# Designing a nanobody against a thioredoxin domain-containing protein

The target is a thioredoxin domain-containing protein from Hymenobacter, possibly a single domain of it.

Target sequence: MRILDTHDEVLRRLTHERQKVFAKFTSDNCPTCEQLTKPFIRLSDDPAFENILFVRLNSEENPVAKQMMQEKVAPFFVSYCQGQLLECDTLFTEEEVKNMILRLRHYMPKAS

The site combines helical stretches around target R12 and Q67, a loop from Q70 to V73, and strands bearing F76, Y80 and L85. The binder is a nanobody, numbered sequentially rather than by an antibody scheme.

Starting binder: EVQLVESGGGLVQAGGSLRLSCVASGIDVERSLIAWYRQPPGNERDWVATIIGKKIGYADSVKGRFTVSRDNAKNTLYLQMNSLEPEDTATYYCWDFFNDIWGQGTLVTVSS

The two are predicted to dock like this:
Amino acid sequence: MRILDTHDEVLRRLTHERQKVFAKFTSDNCPTCEQLTKPFIRLSDDPAFENILFVRLNSEENPVAKQMMQEKVAPFFVSYCQGQLLECDTLFTEEEVKNMILRLRHYMPKAS
Amino acid sequence: EVQLVESGGGLVQAGGSLRLSCVASGIDVERSLIAWYRQPPGNERDWVATIIGKKIGYADSVKGRFTVSRDNAKNTLYLQMNSLEPEDTATYYCWDFFNDIWGQGTLVTVSS
């Protein structure tokens, strides 16, 4: 398994420890979150994305995740590189999720 | 160094309006998850609003009265507070989730 189920504080630490992080935020009564469960797992196992840390947070247990899920039940996704947000959005399909991951993979971090 | 500085607090009569600023350095507000919290006298900090990317969430107690906006050129977040009530009296803080950095706060006092 290549997905880390985690919490707000651990996610914060991981965004500083790993170059690229892709996070899925879910809620308990979210049909789209459930529909995207298997696609998210399959994408996390894809060798093309081996340098990306995949994480998953449940908003019911995580106050910051809950703030991001406020308006809709569709899962919220965030891509993060070198301590900075690259993208975030509510996504509905496997293709949208894969495209956000691809943009993260292709992102060229700035030299420090 | 990441730093957040709030300003714009003061004394205002009930029904009035006030605009708070949160000036950031060391991060780009556009690439961050930033939230407004407030701490009423003698109470715990309460979540007010969060902005990440184009998404904004509000606590129910302020929805319709408070508006968050972002000026990327000035690297500044604003909290426009309208229809203020004595219960809005608090020290207002901005907070950067990914770096876990708080500003020093700005005091808002709403008199009846």

Structures and binding changes here reflect a computer model's assessment of each variant's interface, not measurements. Each variant edits the binder's running best and is compared with it.

## 1. K55E

Binder K55, in CDR2, packs against target F76 and hydrogen-bonds to T90. Reversing its charge is computed to be strongly unfavorable, and the starting design stays. The model cannot place this variant reliably. A carboxylate may be unwelcome near target D89.

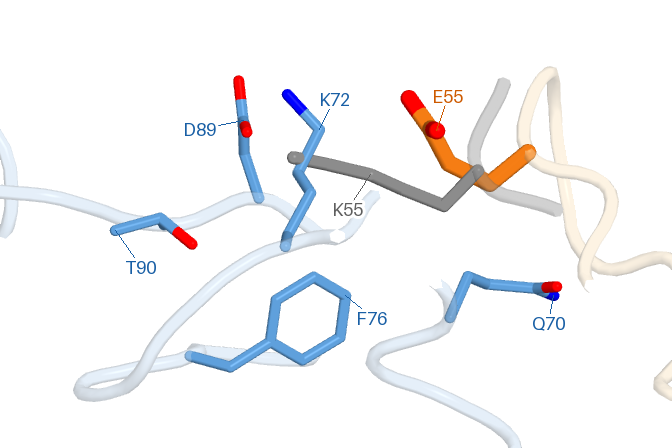
K55E near target F76, D89 and T90, with the old side chain gray, the new one orange and target residues blue. Dashes in these pictures mark polar contacts in a single prediction; only those that persist from model to model count as bonds in the text.

## 2. K55R and N99R

One edit again replaces the lysine on target F76 and T90. The other replaces CDR3's N99, which grazes target H16. Predicted binding is improved, and both edits enter the running best.

R55 keeps the lysine's contacts and adds a hydrogen bond to the target M68 backbone, while R99 only brushes target H16, G83 and Q84. Binder W47 loses its packing on target Q70. Arginine's extra hydrogen-bond donors may help at 55, but neither edit is tested alone.

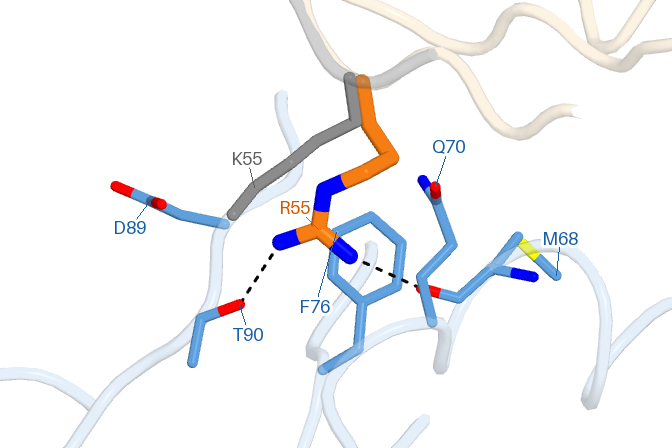
K55R with target M68, F76 and T90.

## 3. F97E

In CDR3, F97 packs against target D8, R12 and V64, and its backbone hydrogen-bonds to R12. With glutamate, the modelled interface deteriorates sharply, so F97 stays. No dependable pose emerges. Any attraction to target R12 probably cannot repay losing the ring and placing an acid beside D8.

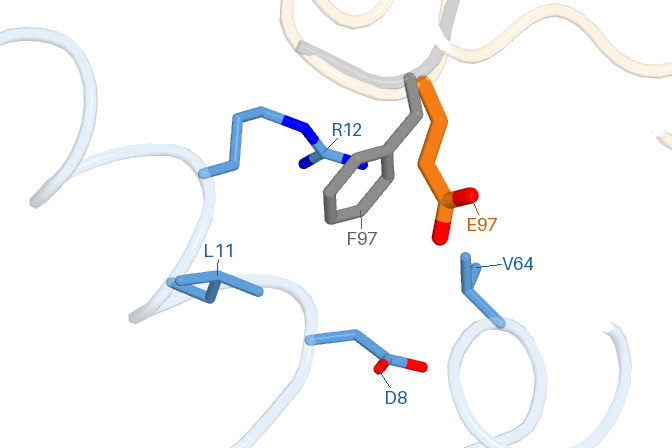
F97E laid onto the earlier pose, with target D8, R12 and V64.

## 4. G57D

CDR2's G57 lightly touches target Q67 and Q70. The aspartate variant is far inferior by the score and is dropped. D57 merely grazes target M68, and binder L33 loses its packing on that methionine. The carboxylate may pay for shedding water without finding a partner.

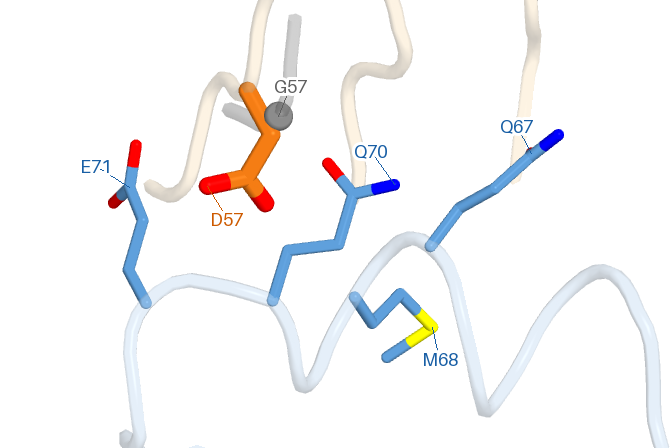
G57D with target Q67, M68 and Q70.

## 5. I52G and R55W

In CDR2, I52 lies against target M68, F76, V78 and L85, while R55 packs on F76 and hydrogen-bonds to T90 and the M68 backbone. The pair is predicted to diminish binding and is not kept.

G52 hardly reaches target L85 and C88, and W55 rests on V73, F76 and C88. The pose shifts, costing binder R31, L33 and W47 contacts. Either lost hydrophobic filling at 52 or lost hydrogen bonds at 55 could be responsible.

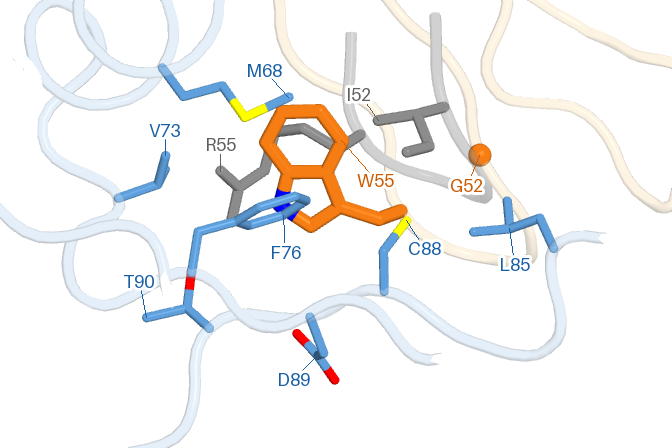
I52G and R55W with target M68, V73, F76, L85 and C88.

## 6. F97L

Leucine replaces the CDR3 ring lying on target D8, R12 and V64. Predicted binding is greatly reduced, and F97 remains. Again no trustworthy pose is found. Since both leucine and glutamate fare badly, this spot probably needs a broad, flat ring rather than hydrophobicity alone.

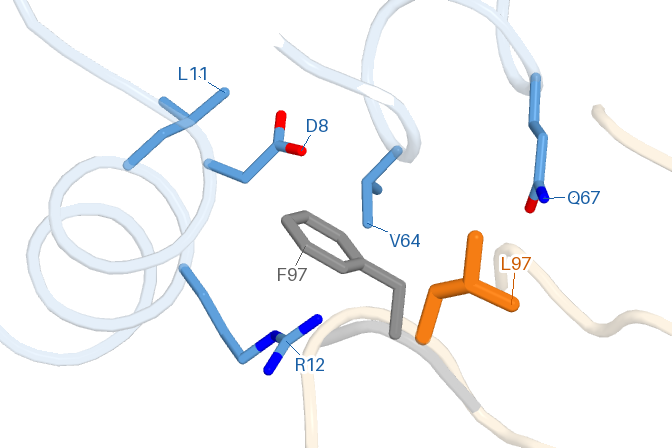
F97L with target D8, L11, R12 and V64.

## 7. D100R

In the running best, CDR3's D100 packs against target R12 and forms a salt bridge with it. Arginine is computed to be highly unfavorable and is discarded. The model settles on no convincing arrangement, plausibly because an attractive charge pair becomes a repulsive one.

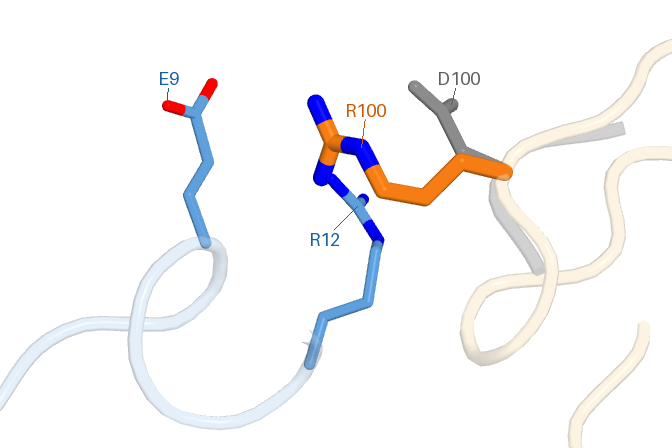
D100R laid onto the earlier pose, with target E9 and R12.

## 8. I56T and R99N

CDR2's I56 hydrogen-bonds through its backbone to target Q70, and R99 skims target H16, G83 and Q84. Predicted binding is essentially unchanged, so the running best stands.

T56 makes no persistent contact, and N99 just brushes target H16. Unless the edits offset each other, neither matters much, which hints that R55 drove the gain in variant 2.

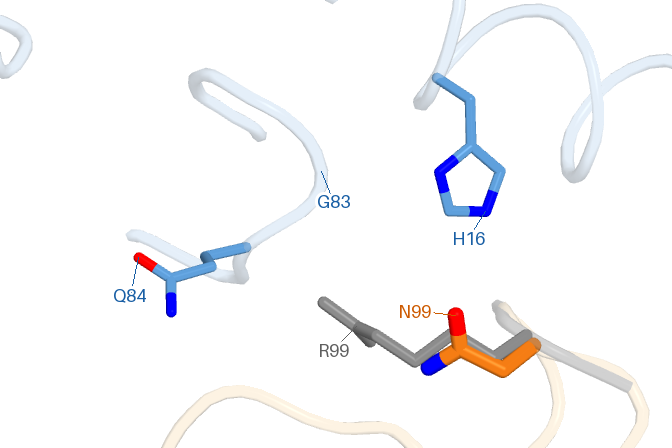
R99N with target H16, G83 and Q84.

## 9. D28T

D28, in CDR1, has no consistent contact with the target. The threonine variant is about level by the score and is not adopted. T28 also stays clear of the target, which probably explains the indifference.

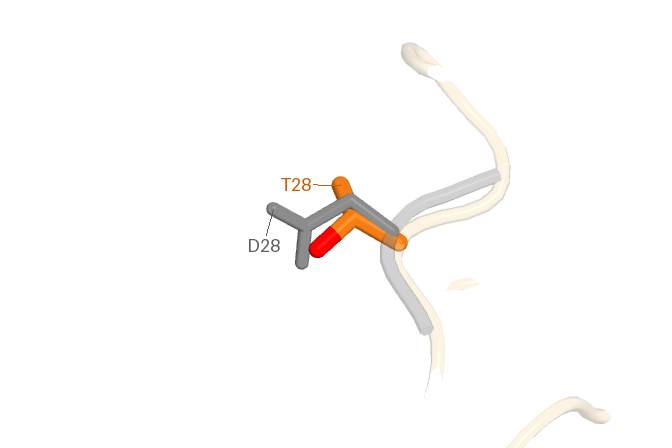
D28T, with no target residue close enough to draw.

## 10. S32T

CDR1's S32 makes only glancing contact with target L85. With threonine, the modelled interface improves, and T32 is carried forward. Its contact with L85 is equally faint, and binder I52 no longer packs on target V78. The contacts do not explain the gain.

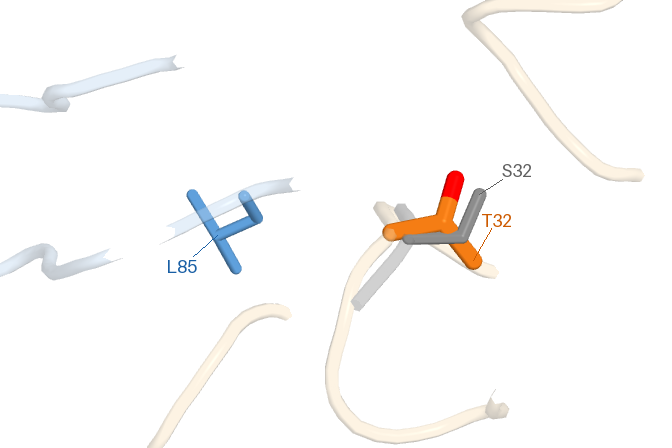
S32T beside target L85.

## 11. G57T

Threonine replaces the CDR2 glycine that skirts target Q67 and Q70. The edit is predicted to boost binding and joins the running best.

T57 packs against both glutamines and hydrogen-bonds to the target Q67 backbone. There is evidently room for a side chain, and a neutral hydroxyl can donate a hydrogen bond where the aspartate of variant 4 cannot.

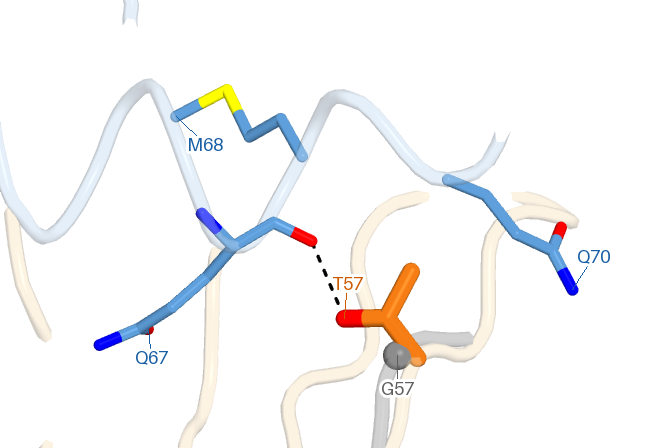
G57T with target Q67, M68 and Q70.

## 12. T50H and F98Y

CDR2's T50 packs against target Q67 and hydrogen-bonds to it. CDR3's F98 rests on target T15 and Y80, with a backbone hydrogen bond to H16. Together the edits are computed to be very unfavorable, and neither is kept.

The variant has no reliable pose. Histidine might crowd target Q67, or tyrosine's hydroxyl might fit poorly, but the effects cannot be separated.

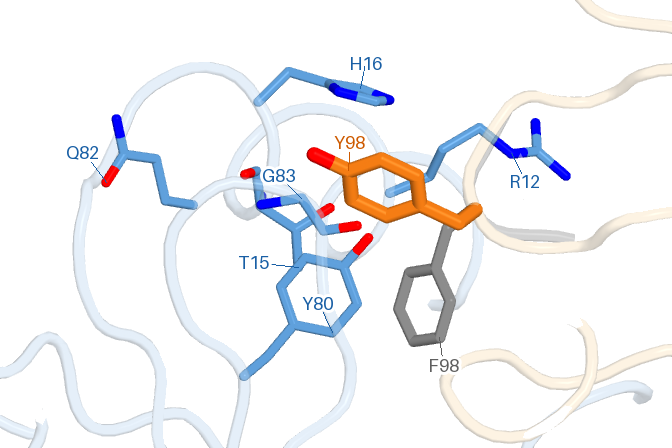
F98Y laid onto the earlier pose, with target T15, H16 and Y80.

## 13. R31H

CDR1's R31 packs against target Q84 and hydrogen-bonds to the L85 backbone, partly through its own backbone. Histidine leaves predicted binding much the same, and R31 stays. H31 reproduces these contacts, suggesting that backbone pairing matters more here than a full positive charge.

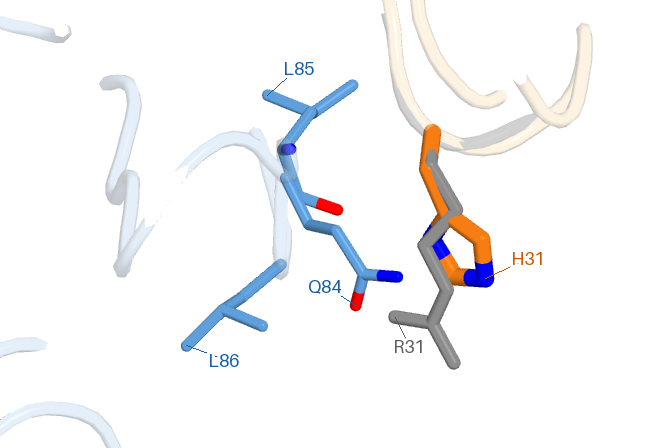
R31H with target Q84, L85 and L86.

## 14. L33W

In the running best, CDR1's L33 sits against target M68. The tryptophan variant is superior by the score and becomes the running best.

W33 spreads across target F25, V64, A65 and M68, apparently filling hydrophobic space that leucine leaves open. Its neighbors adjust: binder T50 and R55 gain packing on target M68, and W47 on Q70. Binder W47 and T50 lose their hydrogen bonds to target Q67, and R55 its bond to the M68 backbone. The added packing seems to outweigh those losses.

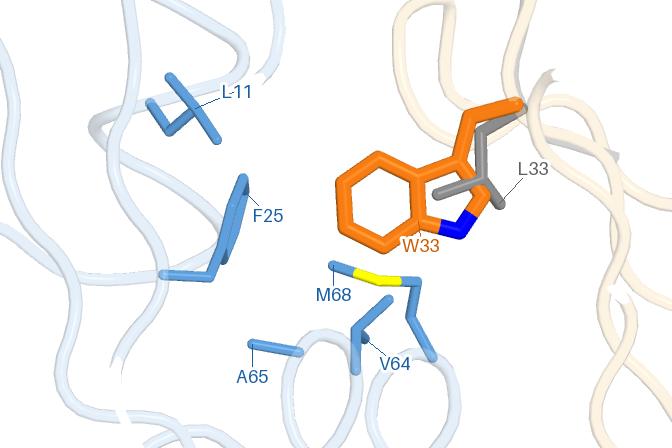
L33W with target F25, V64, A65 and M68.

## 15. R55L

Binder R55 now packs against target M68, K72 and F76 and hydrogen-bonds to T90 and the V73 backbone. With leucine, predicted binding is reduced, so R55 is retained.

L55 packs on target M68, V73 and F76 but makes no hydrogen bonds. Binder T50 and T57 also lose packing on target M68 and K72, respectively. Nonpolar contact alone appears insufficient.

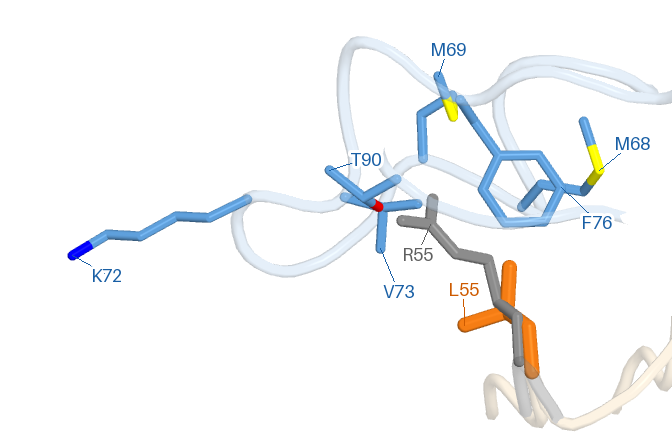
R55L with target M68, V73, F76 and T90.

## 16. R55D

Aspartate replaces the same arginine, which spans target M68, K72, V73, F76 and T90. The modelled interface deteriorates severely, and the edit is dropped.

D55 touches target K72 and F76 without hydrogen bonding. Binder R99 gains packing on target H16, but W33 loses V64 and A65, and T57 its bond to the Q67 backbone. As with K55E, negative charge seems poorly tolerated, even with target K72 nearby.

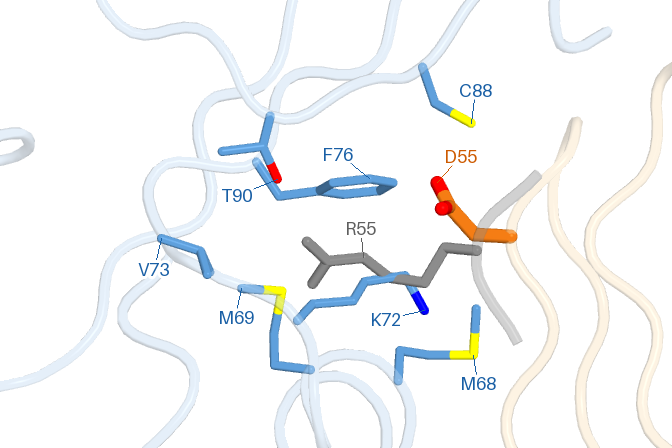
R55D with target K72, F76 and T90.

## 17. R55Q

Glutamine takes the place of the arginine bonded to target T90 and the V73 backbone. It is predicted to diminish binding, and R55 stays.

Q55 packs on target V73 and F76 and hydrogen-bonds to the M68 backbone, but misses T90. Binder T57 also loses its packing on target K72. Across this position, length and positive charge together seem to matter, since only lysine and arginine bond to target T90.

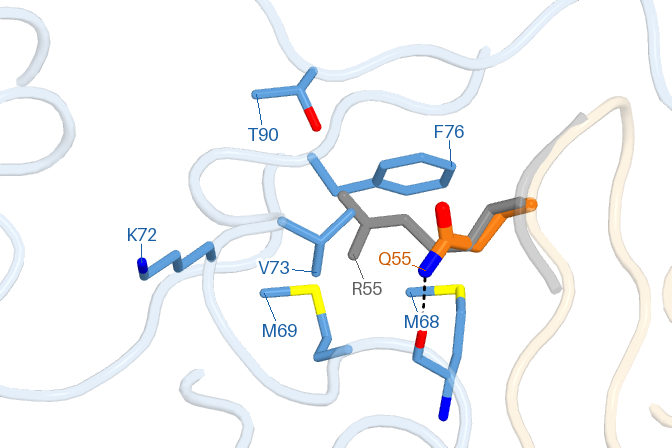
R55Q with target M68, V73, F76 and T90.

## The final design

The overall best is variant 14, carrying S32T, L33W, K55R, G57T and N99R. It is far superior to the start by the score, and its interface is modelled with confidence.

Final binder: EVQLVESGGGLVQAGGSLRLSCVASGIDVERTWIAWYRQPPGNERDWVATIIGKRITYADSVKGRFTVSRDNAKNTLYLQMNSLEPEDTATYYCWDFFRDIWGQGTLVTVSS

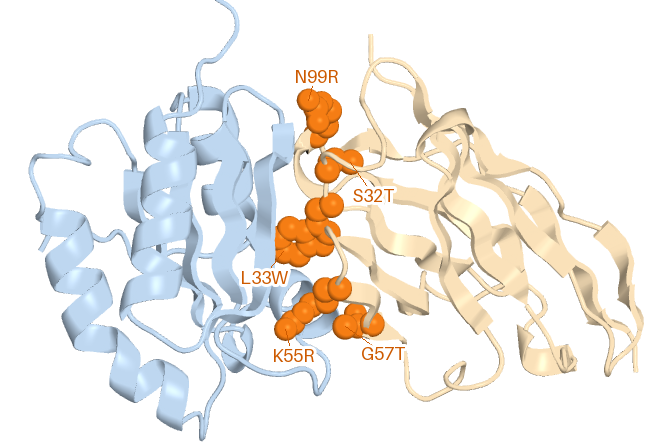
The final complex, with the target pale blue, the binder pale orange and side chains that differ from the start as orange spheres.

## What this target wants

The predictions favor aromatic rings on the target's helices: tryptophan at binder 33 over target F25, V64, A65 and M68, and phenylalanine at binder 97 against target D8, L11, R12 and V64. They also favor a long, positive side chain at binder 55 reaching target T90, a small hydroxyl-bearing one at 57 beside target Q67, and aspartate over arginine at 100 facing target R12. Threonine is preferred at binder 32 for unclear reasons.

Binder I52, on the hydrophobic patch around target F76 and L85, and binder T50 and F98 seem worth preserving, although each is changed only in a pair. Binder 28 and 31, and probably 56 and 99, tolerate the substitutions tried. The predictions argue most strongly against acids at binder 55, 57 or 97, leucine in place of the ring at 97, arginine at 100, and T50H combined with F98Y.